# A minibinder for Leeia primosomal replication protein N

The target is primosomal replication protein N from Leeia.

Target sequence: MQASNQVLLRGKVQERQALAYTPAGTPVSRFQIAHQSVQVEAGRQREVQCTIEAVALGPLATELDRLPGDVEHTFSGFLAAKSLRYPRPILHVTAVLNETSI

Starting binder: GMSPEDRPIADEVRRALRAVATATREEISRFIDEAEALAKQLAREGQTESELYRFVINLIVMAEYHYDHPDDPEYVAIFRRGLERLLARFA

Modelled complex:
């Protein structure tokens, strides 16, 4: 069994970069996910806002390049360092989930 | 095609890219920093739909990939083929 590394995050696509390609020709879509919600932490409700860098590879990248930016989507994926050069975590999106409202 | 005024910039970038294929991580990192600075300059000038801007963005993506695998001959070969495809597309 592999160690768990799963993120589910609802938000809007912001600051989308033009679709690009790796040296092997794999499509790459880079964007920001702007999230806002109310969460319970230590028994108290709090408002939460954050923006996280996200990346998608392959056919999903092409699909995400077309997502409307004015609508919230639920992104599923994992966290990893952006690169060895810049090791801050980003969200690697592996799916966009349907929640009856896209 | 690329405009005549952008061609000298693209030619210099092409030359630098081929040097990157044999570069150390430190050299690749400096190249990425320079490419990112150029992308920001082009964006400030309103050039985000230009062929040069799109070329530079894709270049950054490819260089970051190479940064992660600079000494692996298989990945270097993939990088060189991808670079030639990119350069042909924006020639």
């Amino acid at each position: 069994m592999q160690a768990s590394n799963q993120v589910l995050l609802r938000g809007k696509v912001q600051e989308r970069q033009a679709l690009a390609y790796t040296p092997a020709g794999t499509p790459v879509s880079r964007f920001q996910i702007a999230h806002q919600s109310v969460q319970v932490e230590a028994g108290r409700q709090r408002e939460v806002q954050c923006t996280i860098e996200a990346v998608a590879l392959g056919p999903l990248a092409t699909e995400l390049d077309r997502l409307p930016g004015d609508v919230e989507h639920t992104f599923s994926g994992f966290l990893a360092a952006k690169s060895l050069r810049y090791p801050r975590p980003i969200l690697h999106v592996t799916a966009v989930l349907n929640e009856t409202s896209i | 095609g690329m405009s005549p005024e952008d061609r000298p910039i693209a030619d210099e970038v092409r030359r630098a890219l081929r040097a990157v294929a044999t570069a150390t991580r430190e050299e690749i990192s400096r190249f990425i920093d320079e490419a990112e600075a150029l992308a920001k300059q082009l964006a400030r000038e309103g050039q985000t739909e230009s062929e040069l801007y799109r070329f530079v963005i894709n270049l950054i993506v490819m260089a970051e990939y190479h940064y992660d695998h600079p000494d692996d001959p298989e990945y270097v070969a993939i990088f060189r083929r991808g670079l030639e495809r990119l350069l042909a597309r924006f020639a």

All structures and binding outcomes here are computer predictions, not measurements.

## Polar contacts and the target's Ala20 strand

Round 1 tests Glu64Thr + Arg85Leu. Binder Glu64 forms a salt bridge with target Arg30, and binder Arg85 hydrogen-bonds to the backbone of target Pro23. Set against the incumbent, here the starting design, the variant shows inferior predicted binding. No reliable pose emerges. Threonine lacks the charge and leucine the hydrogen-bond donor, so either could be responsible.

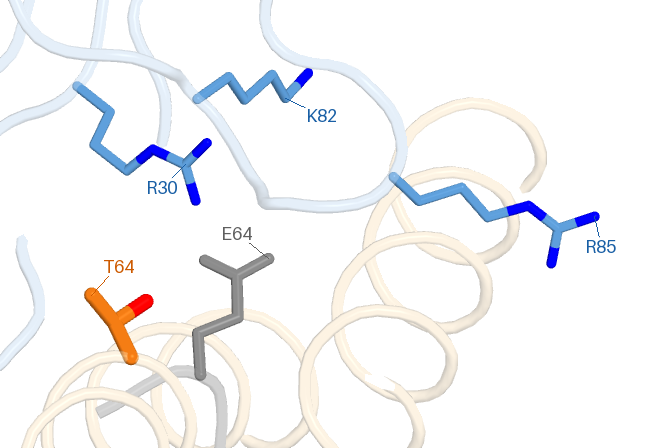
Glu64Thr near target Arg30, Lys82 and Arg85, with the old side chain gray, the new one orange and target residues blue. Dashes in these pictures mark polar contacts in a single prediction; the text follows the consensus of the predictions, so the two can differ.

Round 2 tries Val61Ser + Met62Trp, whose original side chains rest on target Ala20 and Pro23, respectively. Predicted affinity falls relative to the incumbent, and the binder's placement becomes uncertain. Serine may give up nonpolar contact, or tryptophan may crowd the proline.

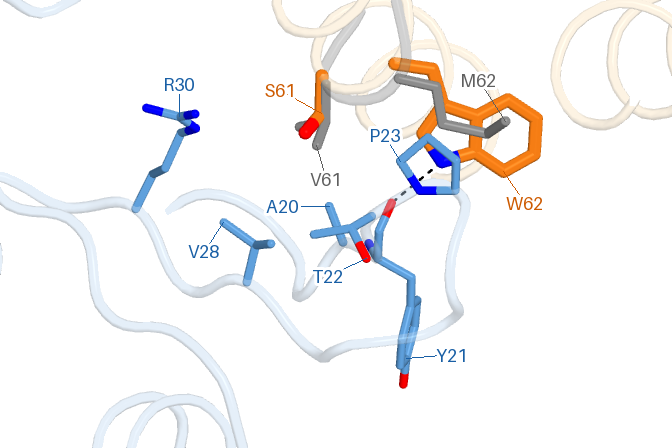
Val61Ser + Met62Trp with target Ala20 to Pro23, Val28 and Arg30.

Round 3 combines Ile32Ser + Asn58Tyr. Binder Ile32 lies against target Arg85, while Asn58 touches target Ala20 and hydrogen-bonds to the backbone of Tyr21. In silico, the pair should lower affinity sharply. Without a dependable pose, the cause can only be inferred: two separate attachment points may be disturbed at once.

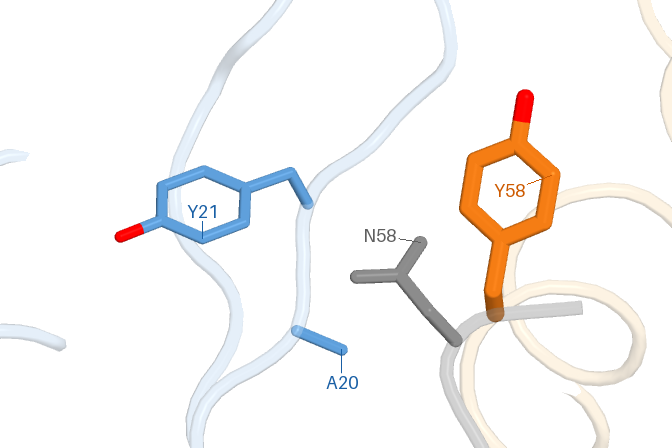
Asn58Tyr beside target Ala20 and Tyr21.

Round 4 makes Asn58Tyr alone, replacing the same partner of target Ala20 and Tyr21. The variant is predicted to be a worse binder than the incumbent, again with no settled pose. A long aromatic side chain probably cannot reproduce the compact amide's bond to the strand backbone. The drop is smaller than in round 3, suggesting that Ile32Ser adds harm there.

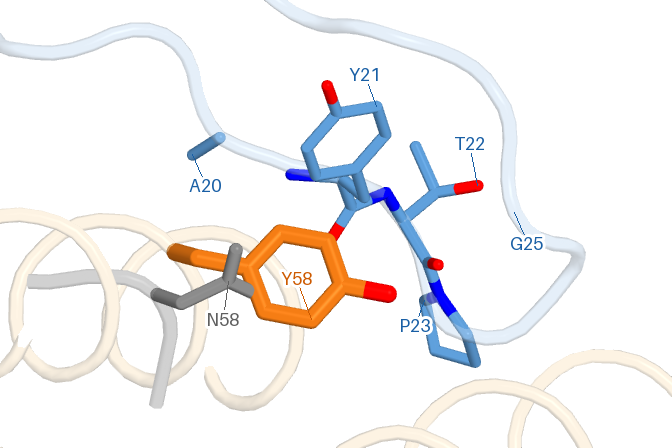
Asn58Tyr laid onto the incumbent's pose, with target Ala20 to Pro23 and Gly25.

## Contacts with the target's Pro23 and Leu84 loops

Round 5 introduces Val61Phe + Tyr67Ser. Binder Val61 meets target Ala20, and Tyr67 covers target Leu84 and Arg85. In short, binding is likely much worse. The complex cannot be placed with confidence. Phenylalanine may be too large for the valine's site, while serine offers little of the ring's packing surface.

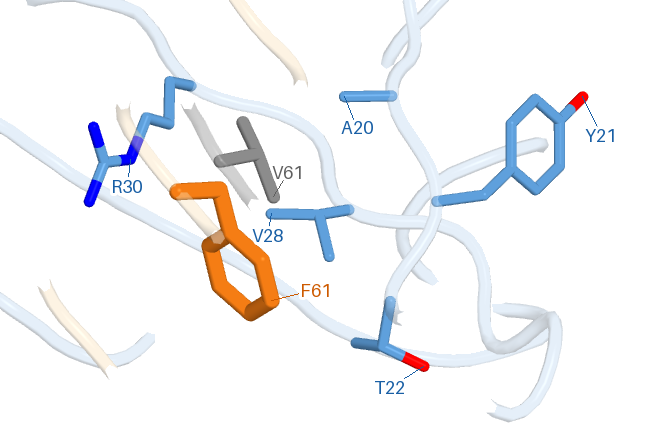
Val61Phe among target Ala20 to Thr22, Val28 and Arg30.

Round 6 makes Tyr67Val + Asp68Thr. Alongside the tyrosine's contacts with target Leu84 and Arg85, binder Asp68 touches Leu84 and hydrogen-bonds to its backbone. Compared with the incumbent, modelled binding is far inferior, and no trustworthy pose is found. Both replacements branch close to the main chain, which may weaken the helix as well as its hold on this loop.

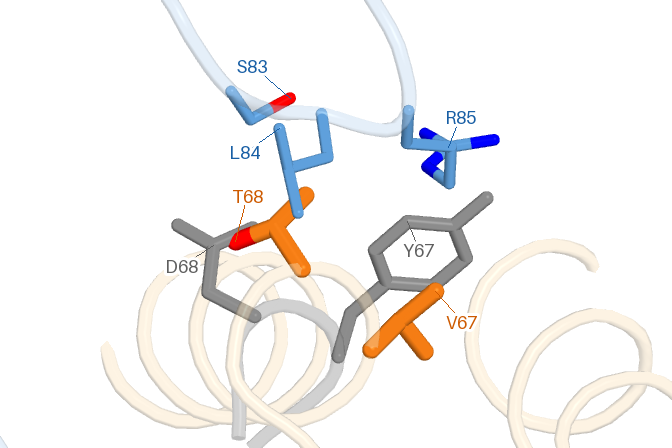
Tyr67Val + Asp68Thr laid onto the incumbent's pose, with target Ser83, Leu84 and Arg85.

Round 7 pairs Ile32Thr + Arg85Ile. Binder Ile32 contacts the target's Arg85, and the binder's own Arg85 bonds to the backbone of target Pro23. Predicted affinity drops, leaving the docking unresolved. As in round 1, the binder loses a hydrogen-bond donor, though reduced nonpolar surface at position 32 could matter too.

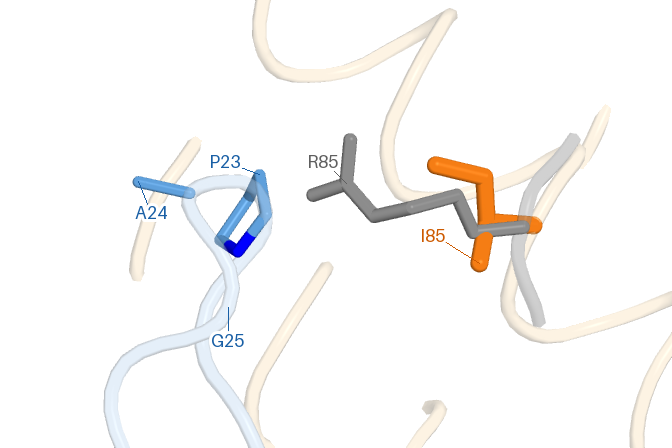
Binder Arg85Ile near target Pro23, Ala24 and Gly25.

Round 8 tests Val61Ala + Asp68Met, replacing the binder's contact with target Ala20 and its hydrogen bond to target Leu84. By computation, these changes should greatly reduce affinity. No convincing pose results. Alanine may leave a gap, and methionine is a poor stand-in for a carboxylate, but their effects cannot be separated.

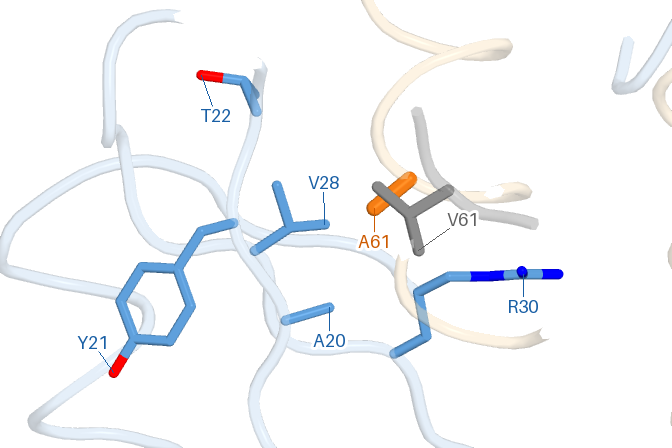
Val61Ala with target Ala20 to Thr22, Val28 and Arg30.

## Along the target face from Gln17 to Leu84

Round 9 tries Met2Phe + Ile57Val. Binder Met2, in a loop, has no persistent target contact, and Ile57 only grazes target Gln17 and Ala18. The variant is predicted to bind better than the incumbent and replaces it. Val57 now rests against Gln17, while Phe2 makes no steady contact. The smaller side chain may let helix 3 sit more comfortably, although neither change is tested alone.

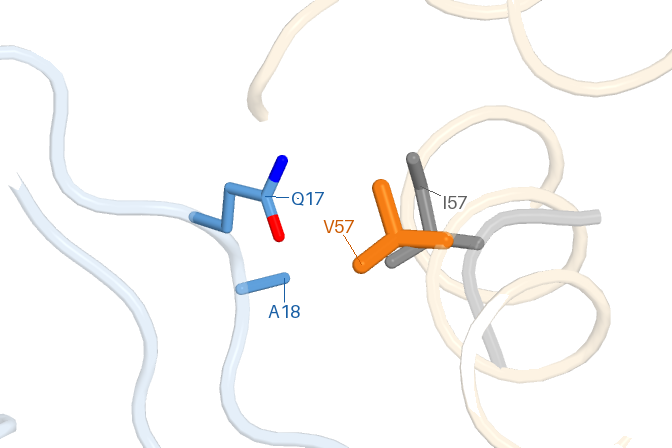
Ile57Val beside target Gln17 and Ala18.

Round 10 combines Met62Trp + Tyr65Thr. Binder Met62 touches target Pro23, and Tyr65 spans target Thr22 and Pro23. The upshot is likely worse binding. Trp62 contacts both residues and hydrogen-bonds to the backbone of target Tyr21, while Thr65 reaches only Pro23. The new bond may fail to offset the missing ring at 65, or the tryptophan may itself be a strain.

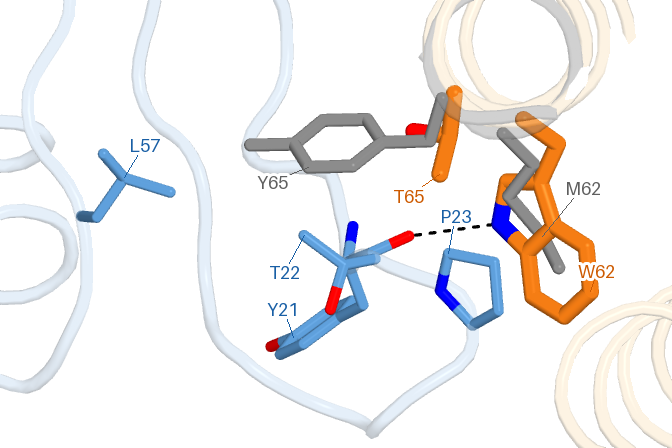
Met62Trp + Tyr65Thr with target Tyr21, Thr22, Pro23 and Leu57.

Round 11 makes Met62Leu + Arg89Glu, at binder positions that contact target Pro23 and Tyr21, respectively. Predicted binding is indistinguishable from that of the incumbent, which is retained. Leu62 keeps the proline contact and binder Tyr75 gains one, but Glu89 disengages. Binder Val57 also leaves Gln17, Ile78 leaves Ala24, and Arg85 loses its bond to Pro23. These shifts may cancel or simply matter little.

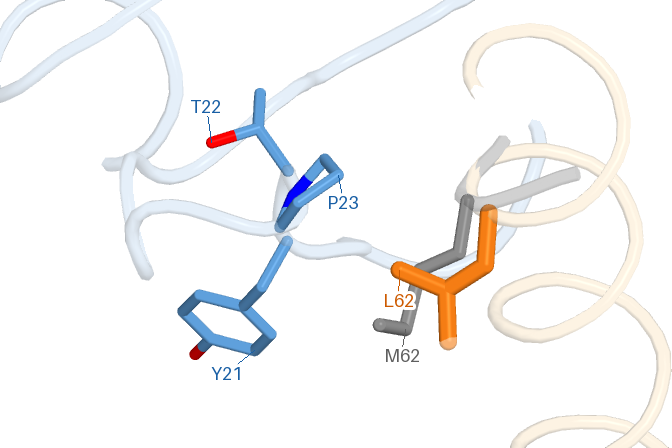
Met62Leu near target Tyr21, Thr22 and Pro23.

Round 12 tests Tyr67Asp alone, replacing the binder ring that lies on target Leu84 and Arg85. Expected affinity falls, and the pose is no longer well defined. Aspartate might seem a natural partner for arginine, but the site appears to favor a broad packing surface, consistent with the serine and valine variants.

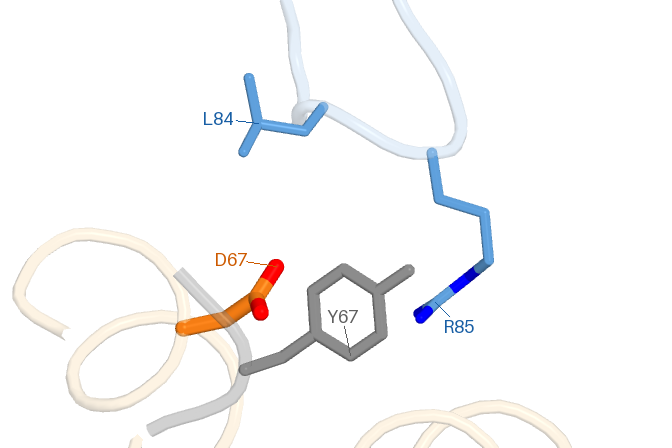
Tyr67Asp beside target Leu84 and Arg85.

Round 13 makes Tyr65Phe, removing the hydroxyl from the binder ring that contacts target Thr22 and Pro23. In silico, this should raise affinity, and the variant becomes the incumbent. Phe65 stays on Pro23, while binder Val61 picks up Thr22. Aromatic rings pack well against proline, and dropping the hydroxyl may avoid the cost of burying a polar group.

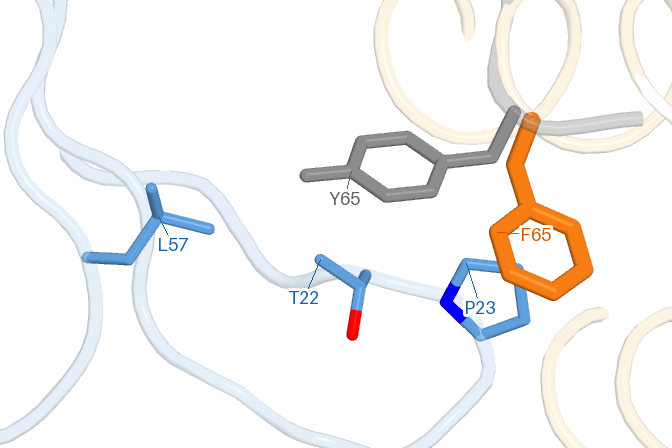
Tyr65Phe with target Thr22, Pro23 and Leu57.

Round 14 introduces Met62Ile + Pro70Met. Binder Met62 sits on target Pro23, whereas Pro70, in a loop, has no lasting target contact. The variant is a better predicted binder than the incumbent and is carried forward. Ile62 keeps Pro23, and Met70 does not engage the target. Binder Asp68 gains target Ser83, while Val61 loses Thr22 and Glu36 loses its salt bridge to target Arg85. A less flexible side chain at 62 or an altered loop could explain the gain.

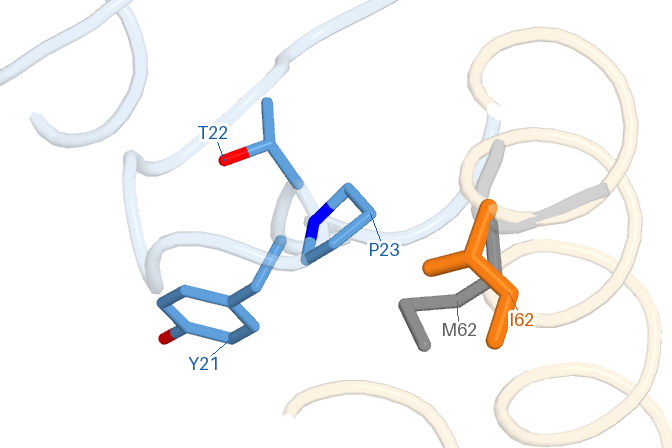
Met62Ile near target Tyr21, Thr22 and Pro23.

## Target Arg85 and the interface rim

Round 15 tries Ile32Asp + Gly82Leu. Binder Ile32 leans on target Arg85, and Gly82 just brushes target Pro23. In brief, binding is likely far worse. Yet Asp32 forms a salt bridge with that arginine, Leu82 and Tyr75 contact Pro23, and binder Ser29 and Val61 gain packing on target Arg85 and Val28, respectively. Binder Arg85 loses its bond to Pro23. Aspartate may be a poor substitute for nonpolar packing, or leucine may crowd the proline loop.

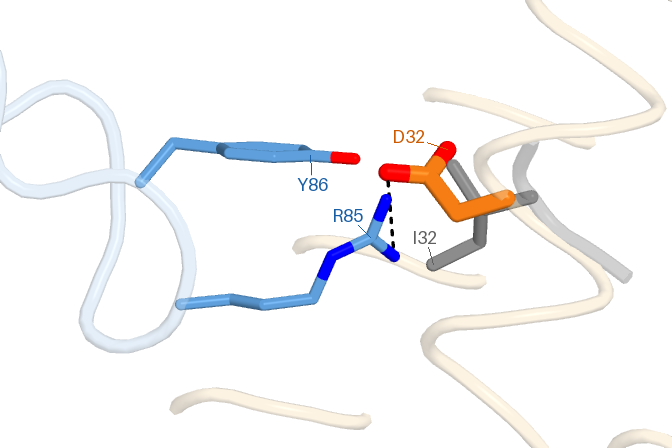
Ile32Asp beside target Arg85 and Tyr86.

Round 16 tests Val57Phe, where the binder's valine now only skims target Gln17, Ala18 and Ala20. Against the incumbent, computed binding is inferior. Phe57 packs against Gln17, and binder Arg54, Ser29 and Phe79 gain contacts with target Ala18, Arg85 and Pro23, respectively. However, Phe65 and Ile78 lose Pro23, and Asp33 loses a hydrogen bond to target Tyr86. Bulk at this edge probably shifts the binder away from better contacts.

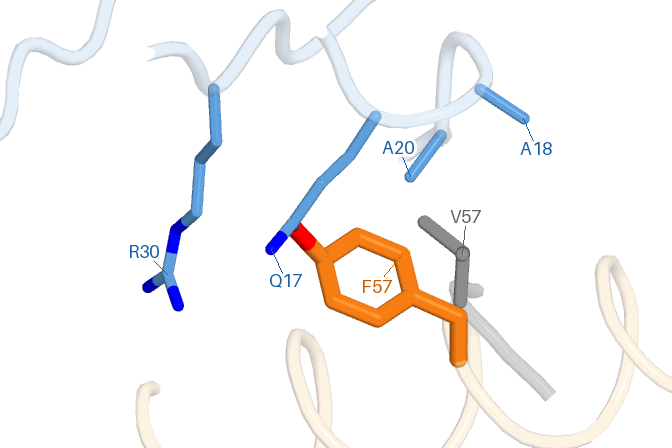
Val57Phe with target Gln17, Ala18, Ala20 and Arg30.

Round 17 combines Leu59Ala + Tyr75Gln, in binder helices 3 and 4, where neither residue steadily touches the target. Predicted affinity rises, and the variant takes over as the incumbent. Neither new residue makes a steady contact either, so the interface contacts do not explain the gain.

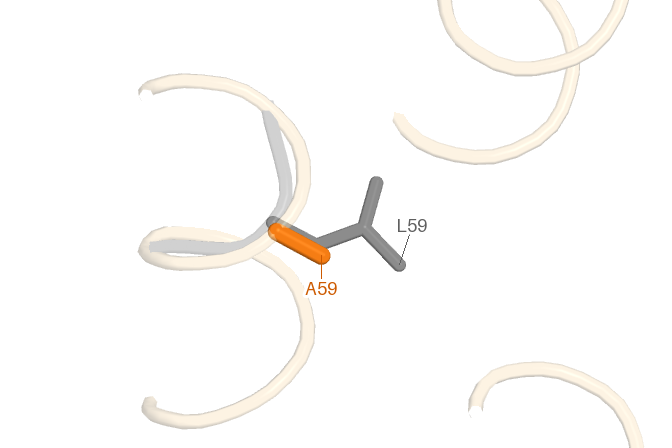
Leu59Ala, with no target residue close enough to be drawn.

## The assembled interface

The best design carries Met2Phe + Ile57Val + Leu59Ala + Met62Ile + Tyr65Phe + Pro70Met + Tyr75Gln. Its modelled interface is confident, and it is predicted to bind far better than the start.

Final binder: GFSPEDRPIADEVRRALRAVATATREEISRFIDEAEALAKQLAREGQTESELYRFVVNAIVIAEFHYDHMDDPEQVAIFRRGLERLLARFA

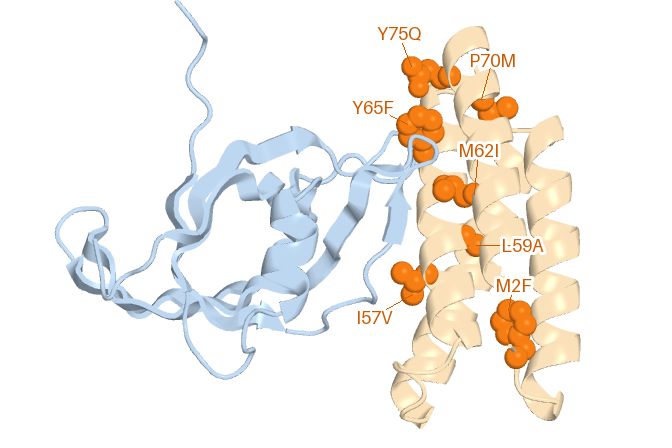
The whole final complex, with the target pale blue, the binder pale orange and side chains that differ from the start as orange spheres.

The predictions favor nonpolar cover for target Pro23, supplied by binder Phe65, Ile62 and Ile78, with binder Arg85 bonding to its backbone. Along the adjoining strand, they favor Asn58 for its bond to target Tyr21 and a modest nonpolar residue, Val61, against Ala20. Glu64 pairs with target Arg30 and bonds to Ser83. At the target's Leu84 loop, the preferred arrangement has aromatic Tyr67, Asp68 bonding to the backbone, and Ile32 against target Arg85, with Ser29 and Asp33 as that arginine's polar partners.

The support is most direct for Asn58, Phe65, Tyr67 and a small residue at 57, since the other preferences rest on paired changes or modelled contacts. The predictions argue against bulky rings at 57 or 58, against giving up hydrogen bonds to the target backbone, and against replacing residues that pack on target Arg85 with aspartate merely to match its charge.